User: The target is a DinB-like domain-containing protein from Bacteroidota: MNNNQLIQYLIDQLQAVQNGKLWVGANYTLKLNQIDEQQVFTRPLPNLHSVAEIISHLTLWRTETILKIRTGKGSKTDDCPENWLPNYQLIAIGWRKIRSNYEESLVEIIRLLTDKEDRFLQEKYYDTDFKGDYPFAFVLNGMLHHDLYHLGQLGIIIKLLKANKT
The starting design is an 87-residue minibinder: GFSFSFDSFGFFGSDSPDQLSLFEIARLAALDNDDPDGPLTEELAERLLSRVTYLERNTDDPTYKEMYAFLKEELRKKIERLRAAKS

Predicted complex (target, then binder):
Amino acid sequence: MNNNQLIQYLIDQLQAVQNGKLWVGANYTLKLNQIDEQQVFTRPLPNLHSVAEIISHLTLWRTETILKIRTGKGSKTDDCPENWLPNYQLIAIGWRKIRSNYEESLVEIIRLLTDKEDRFLQEKYYDTDFKGDYPFAFVLNGMLHHDLYHLGQLGIIIKLLKANKT
Amino acid sequence: GFSFSFDSFGFFGSDSPDQLSLFEIARLAALDNDDPDGPLTEELAERLLSRVTYLERNTDDPTYKEMYAFLKEELRKKIERLRAAKS
Repeated sequence: MNNNQLIQYLIDQLQAVQNGKLWVGANYTLKLNQIDEQQVFTRPLPNLHSVAEIISHLTLWRTETILKIRTGKGSKTDDCPENWLPNYQLIAIGWRKIRSNYEESLVEIIRLLTDKEDRFLQEKYYDTDFKGDYPFAFVLNGMLHHDLYHLGQLGIIIKLLKANKT
Repeated sequence: GFSFSFDSFGFFGSDSPDQLSLFEIARLAALDNDDPDGPLTEELAERLLSRVTYLERNTDDPTYKEMYAFLKEELRKKIERLRAAKS
């Protein structure tokens, strides 16, 4: 009897948001394919993030989730400078590298989860931002919510960038 | 932990009436979803339009005000498409 139905459900949801059929709309891969690579570092309005800023931000927190799974504790808080790397640093890294790091971060999360049973979701890690022991269900469900929030934001940013070109 | 600091849309699970909720943001991802069984119905689009109109009127941040004005126009266009599909 395999006790990983909740783990597999979470994996399926995380994959769907990035690469699969998603109830709310086009997934991340489809939205990113709509973007002119020359515009990924452009903030569409002064106080809105660029596409590259958002993708780098998501990748950071996926990497922190990986660290939490491997070691039981993350290393960063909301105050860290890497939370929102500025566009001049992201330009130096390059869009293709930023996008590939983002895509690879999901592959690594799935690899870490694939052999877990559902009881893993009740095991605890220390959350540096919330200051306490939390079950892995908290951070994995939070990652799904975080992905969906930024997906909506990304959709708006793409439309603004297209409108600005006309 | 996760950072939920969003300069443009607020935080996950925000109950603030002055910001879009997670579900409102997620439904805006569906503006381009032409599936007739999709999550952004005419009724929901009209509710979002009212919500965004309120936010535009009541925000002091000129960037967010401009963004809400843009979203208003996008939602109007969506509602027109949805109404046309019914006739």
Where do they meet?

Model: The binder's first and third helices lie against a target helix bearing Tyr149, Gly152, Ile156 and Lys159. The third also reaches the target's Leu45–Leu48 loop, while phenylalanines in the binder's N-terminal loop touch target Trp61, His145, His146 and Tyr149. All structures, and the effect of every edit, are computed rather than measured. Each design is compared with its parent, the best so far.

User: Does binding survive Phe12Ser and Ile25Met intact?

Model: Yes, and it is predicted to improve greatly. In the first helix, Met25 keeps isoleucine's contacts with target Tyr149 and Gly152 and adds Gln153 and Ile156. Loop residue 12 gives up target His145 and Tyr149, but binder Phe11 now meets that tyrosine. The longer, flexible methionine may fit the target helix better, though neither edit is tested alone. Both carry forward.

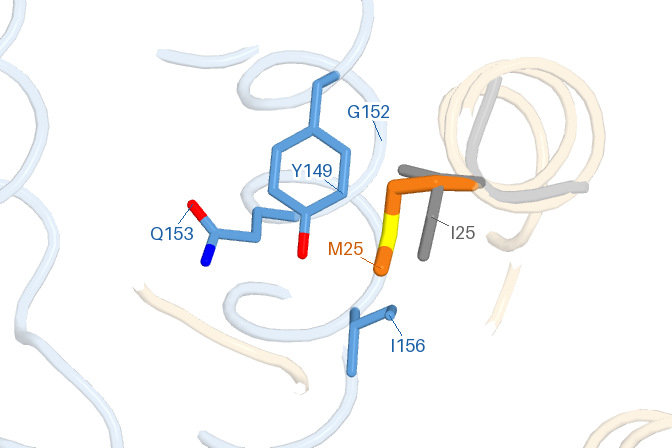
Ile25Met beside target Tyr149, Gly152, Gln153 and Ile156, with the old side chain gray, the new one orange and target residues blue. These views use one predicted model apiece and draw its polar contacts as dashes; the text follows the consensus of the predictions, so the two can differ.

User: Do Leu28Ile and Ala29Glu improve binding?

Model: No, they make predicted binding far worse, and the parent stays. In its first helix, Leu28 rests on target Ile156, while Ala29 touches target Leu151 and makes a backbone hydrogen bond to target Lys31. The edited binder cannot be placed reliably, so its contacts are unknown. A charged glutamate may not fit alanine's space, or isoleucine's branching may disturb the packing.

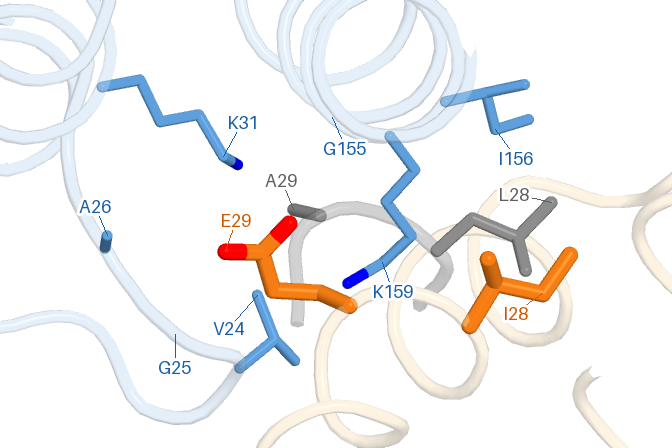
Ala29Glu and Leu28Ile near target Val24, Lys31, Ile156 and Lys159.

User: Following Ser5Arg, Ala26Phe and Glu66Val, how does the binder compare with the parent?

Model: It is predicted to bind far worse and is dropped. Loop residue 5 loses its backbone hydrogen bond to target His57, with arginine only grazing target Asp78, and binder Phe9 loses its backbone bond to target Tyr149. Phe26 keeps target Leu148 and adds Val24, while Val66 still meets target Leu45. The losses suggest a disturbed N-terminal loop, without isolating an edit.

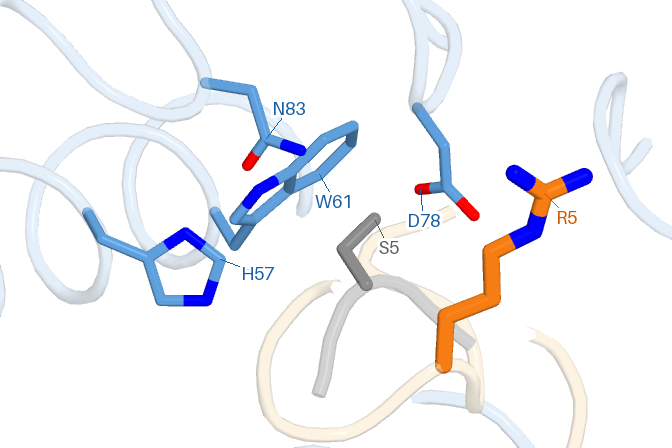
Ser5Arg with target His57, Trp61, Asp78 and Asn83.

User: Are Met25Ser, Leu31Asp and Thr63Asn bad news for binding?

Model: Yes, predicted binding suffers badly, so none is kept. In the parent, Met25 covers the target helix, Leu31 lies against target Lys159, and Thr63 touches target Leu45, Asn47 and Leu48. No dependable arrangement emerges for the new complex. All three edits make side chains more polar, plausibly removing too much nonpolar packing.

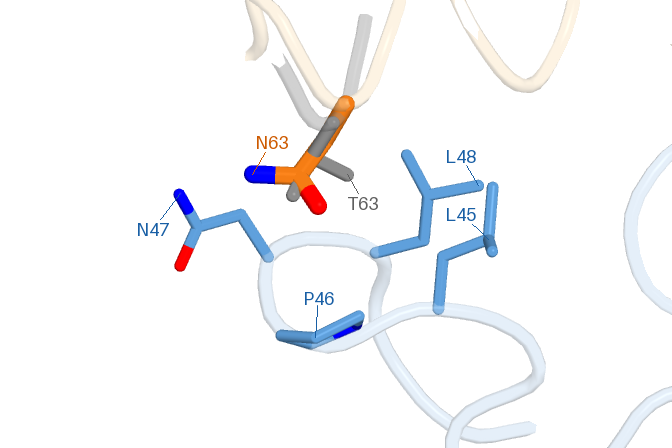
Thr63Asn beside target Leu45, Pro46, Asn47 and Leu48.

User: Does the Thr63Ser design retain less affinity than the parent?

Model: No, it is predicted to hold more, and becomes the parent. This third-helix residue lets go of target Leu45 and Leu48 but stays against Asn47 and gains a hydrogen bond to its backbone. Removing threonine's methyl may let the hydroxyl approach more favorably. Elsewhere, binder Arg27 and Pro39 reach target Trp23 and binder Asp32 pairs with target Lys159, although binder Phe9 loses its bond to target Tyr149.

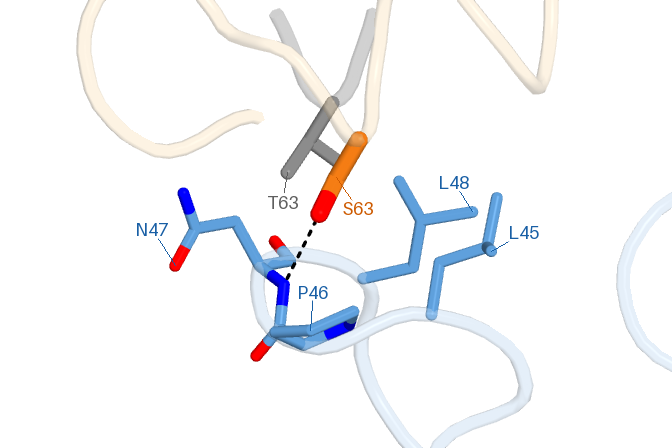
Thr63Ser beside target Leu45, Pro46, Asn47 and Leu48.

User: If Ser5Glu, Arg27Glu and Leu31Phe go in, is the complex more or less stable?

Model: About equally stable in the prediction, so the parent stays. Glu5 puts a negative charge near target Asp78, Glu27 loses arginine's contact with target Trp23, and Phe31 replaces leucine against target Lys159. Binder Ala26 and Glu74 also lose target Leu148 and Lys159, respectively. The contacts do not explain why this costs so little.

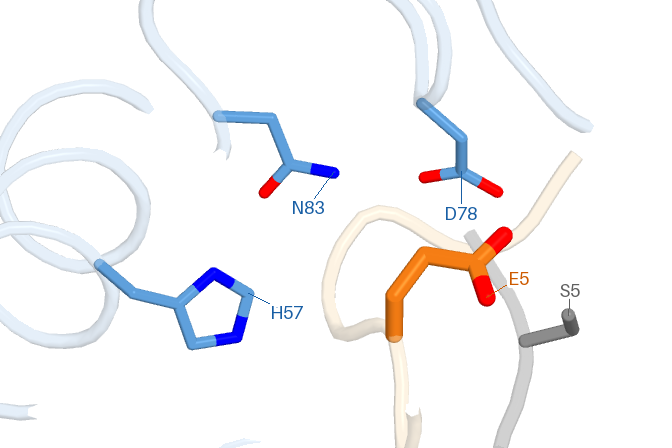
Ser5Glu near target His57, Asp78 and Asn83, with the old binder overlaid on the new pose.

User: Does binding survive Ser5Asp, Arg27His and Leu28Phe?

Model: Yes, and it is predicted to improve, so all three carry forward. Asp5 hydrogen-bonds to target Trp84, where serine only brushes target Asp78. Residue 27 moves from target Trp23 to Val24. Phe28 keeps target Ile156 and adds Gly152, whose lack of a side chain leaves room for a flat ring. Any of these may outweigh the lost salt bridge between binder Asp32 and target Lys159.

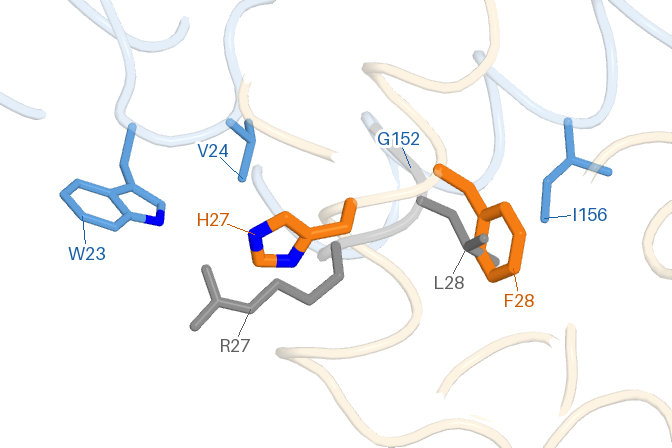
Leu28Phe and Arg27His with target Trp23, Val24, Gly152 and Ile156.

User: Do Phe2Asn and Phe11Met improve binding?

Model: No, they are predicted to be roughly neutral and are not kept. Phe2 sits among target Trp61, Val139, Gly142, Met143 and His146, whereas Asn2 only skims target Asp78, Asp129 and Phe130. Residue 11 has no lasting contact either way. The loop may compensate, as binder Phe6 gains target Tyr149 and binder Asp7 gains target Trp84 and Gln153.

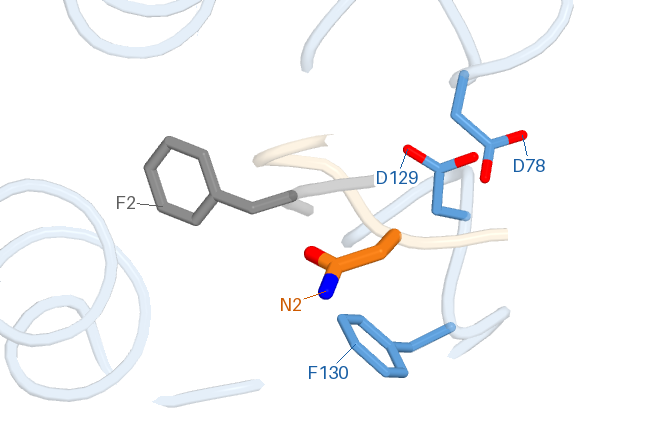
Phe2Asn near target Asp78, Asp129 and Phe130, with the old binder overlaid on the new pose.

User: After Phe9Thr and His27Met, how does the binder compare?

Model: It is expected to bind comparably, and the parent stays. Neither side chain at loop position 9 engages the target consistently. Met27 only brushes target Trp23 and Val24, where histidine rests on Val24, and binder Asp32 switches its salt bridge from target Lys31 to Lys159, perhaps an even trade.

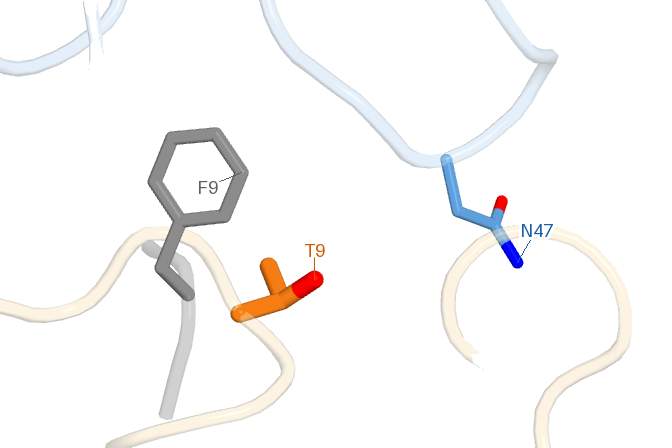
Phe9Thr with target Asn47, the old binder overlaid on the new pose.

User: Are Phe2Tyr, Ala26Phe and Glu66Met bad news?

Model: No, the prediction is neutral, and they are left out. Tyr2 moves from the patch around target Trp61 to Phe130 and Phe138, while binder Phe4 picks up target Gly142. Phe26 adds target Val24 to Leu148, and Met66 keeps target Leu45. Since Ala26Phe is tolerated here, its earlier poor showing more likely reflects Ser5Arg or Glu66Val, though the parent differs.

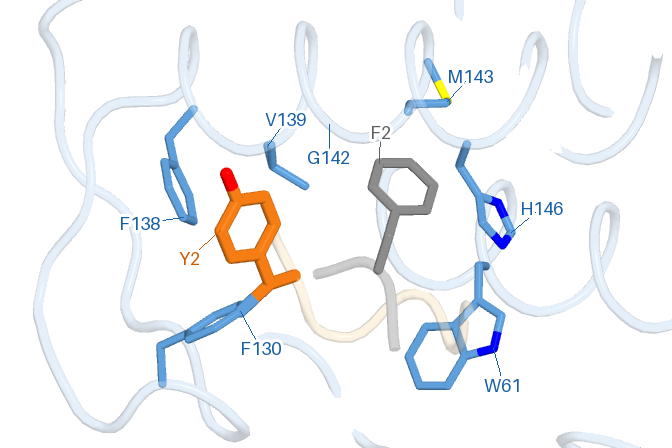
Phe2Tyr among target Trp61, Phe130, Phe138 and His146.

User: Does the Asp32Tyr design retain less affinity than the parent?

Model: Yes, far less by prediction, and it is dropped. In the loop after the first helix, Asp32 forms a salt bridge with target Lys31 and a hydrogen bond with target Gln34. Tyrosine loses both and leans on target Lys159, which parts from binder Leu31 and Glu74. New contacts from binder Ala29 and Ala30 to target Val24 do not compensate. This lone edit suggests that a small acid suits these lysines much better than a neutral ring.

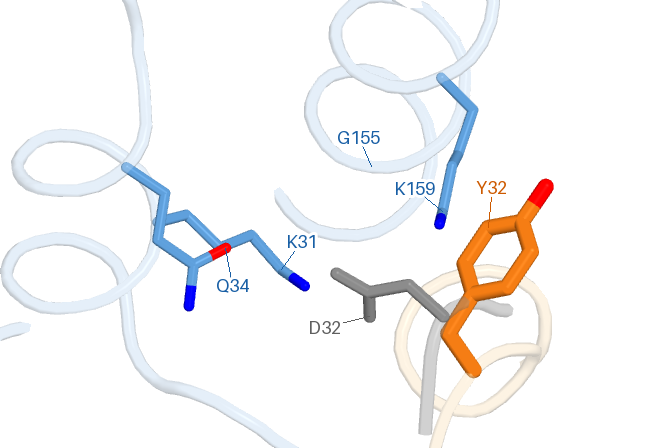
Asp32Tyr with target Lys31, Gln34, Gly155 and Lys159.

User: With Leu31Gly, Tyr64Gln and Glu66Gln, is the complex more or less stable?

Model: Much less stable as modelled, so the parent stays. Gly31 has no side chain to lay against target Lys159, and Gln64 loses tyrosine's packing with target Leu48, while Gln66 keeps target Leu45. Binder Asp32 and Ala26 also lose their bridge to target Lys31 and contact with target Leu148, though binder Ser3 gains a bond to target Asn83. Lost packing at 31 or 64 is a plausible cause.

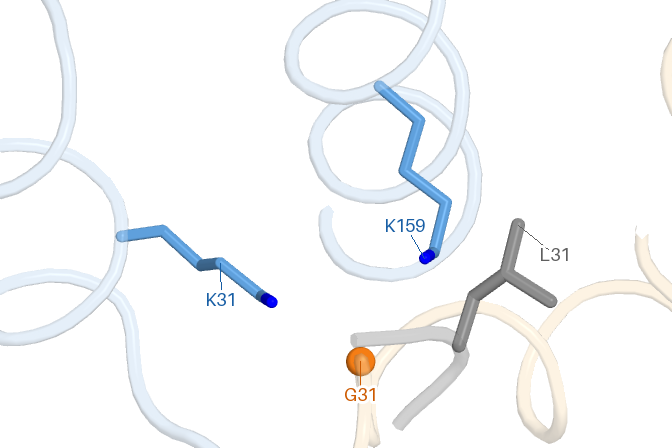
Leu31Gly with target Lys31 and Lys159.

User: Does binding survive Phe11Pro intact?

Model: Yes, predicted binding is intact but no better, so the edit is not kept. Neither residue holds on to the target, and binder Phe6 gains target Tyr149. The loop apparently accepts proline's restricted backbone here.

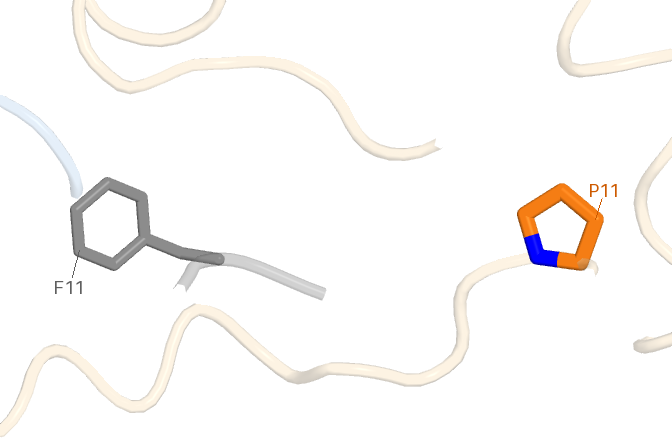
Phe11Pro, with the old binder overlaid on the new pose and no target residue close enough to draw.

User: Does Thr41Asn improve binding?

Model: No, its computed effect is roughly neutral, and the parent stays. One small polar loop residue replaces another, and neither has a steady partner on the target.

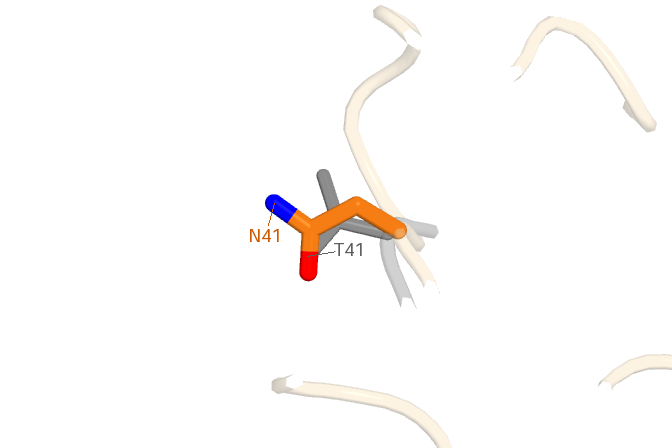
Thr41Asn, with no target residue close enough to draw.

User: Following Ala26Tyr and Asn33Ser, how does binding compare?

Model: It is predicted to be comparable, and neither edit is kept. Like phenylalanine, Tyr26 retains target Leu148 and adds Val24. Loop residue 33 loses only a glancing touch on target Gly25. Position 26 seems to have room for a ring without profiting from one.

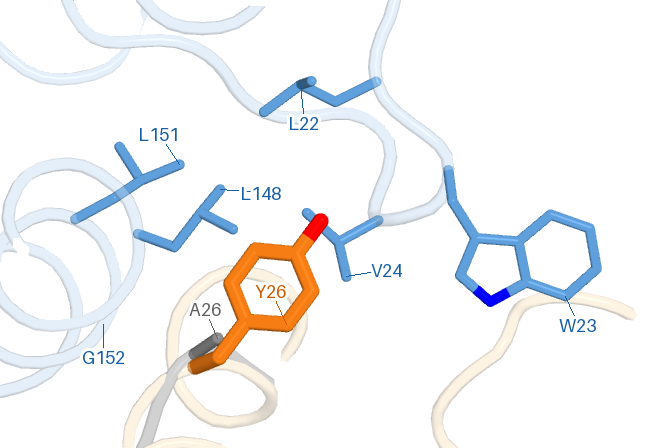
Ala26Tyr near target Trp23, Val24, Leu148 and Leu151.

User: Are Leu22Met, Ala30Ser and Glu73Arg bad news?

Model: No, good news: predicted binding rises, and this becomes the parent. At the end of the first helix, Ser30 hydrogen-bonds to the backbone of target Val24, which alanine hardly reaches. Met22 keeps target His145 and Tyr149 but loses Leu148, and residue 73 stays off the interface. The new bond is an appealing explanation, but its effect is not isolated.

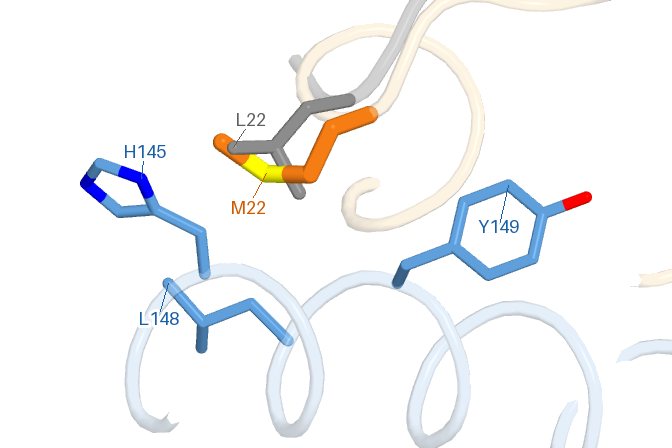
Leu22Met with target His145, Leu148 and Tyr149.

User: Does a design with Met22Leu, Phe28Leu and Ser50Glu retain less affinity?

Model: Yes, it is predicted to retain less and is dropped. Leu22 regains target Leu148, while Leu28 keeps target Ile156 but uncovers Gly152. Residue 50, in the second helix, has no steady contact either way. Among other shifts, binder Asp32 loses its bond to target Gln34. This fits a preference for Phe28, Met22 or both.

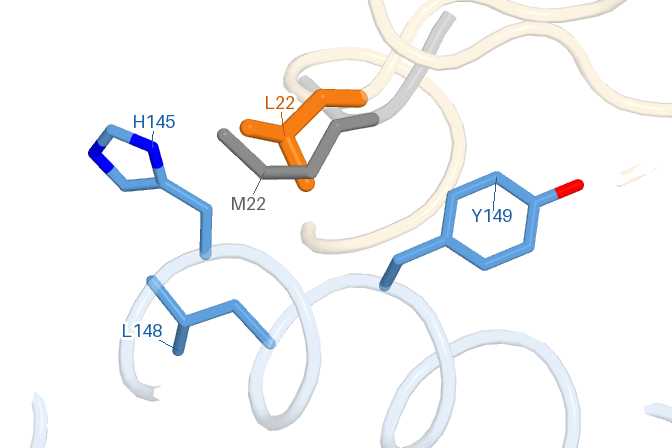
Met22Leu with target His145, Leu148 and Tyr149.

User: Which design comes out best?

Model: The one combining Ser5Asp, Phe12Ser, Leu22Met, Ile25Met, Arg27His, Leu28Phe, Ala30Ser, Thr63Ser and Glu73Arg, which is predicted to bind far better than the start: GFSFDFDSFGFSGSDSPDQLSMFEMAHFASLDNDDPDGPLTEELAERLLSRVTYLERNTDDPSYKEMYAFLKRELRKKIERLRAAKS

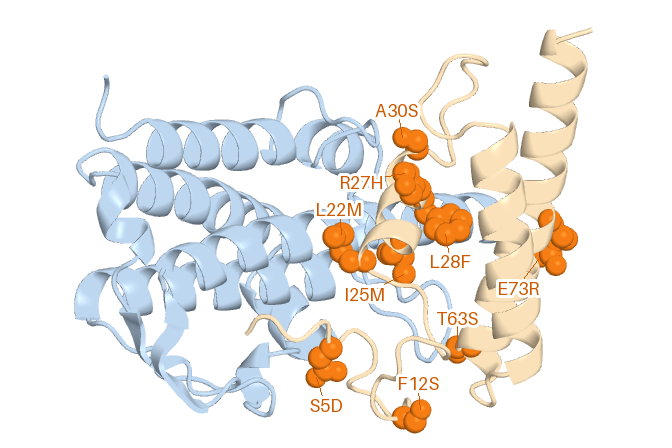
The final complex, with the target pale blue, the binder pale orange and side chains that differ from the start as orange spheres.

User: What does this target want from a binder?

Model: The predictions favor nonpolar cover along the target helix from His145 to Ala163. Binder Met22, Met25, Phe28 and the small Ala29 supply it from the first helix, Leu31 from the following loop, and Met67, Phe70 and Leu71, which no edit tests, from the third helix.

Around that core, they favor short polar side chains: Asp32 for target Lys31 and Gln34, Ser63 for the backbone of target Asn47, and Ser30 for that of target Val24. The first two have the clearest support, from single edits. Binder Glu74 adds a salt bridge to target Lys159, while binder positions 2, 9, 11, 26 and 41 appear tolerant.

The predictions argue against tyrosine at binder position 32. Less certainly, because those edits come in groups, they disfavor glutamate at 29, arginine at 5, and trading the packing side chains at 25, 31 and 64 for smaller polar ones or glycine.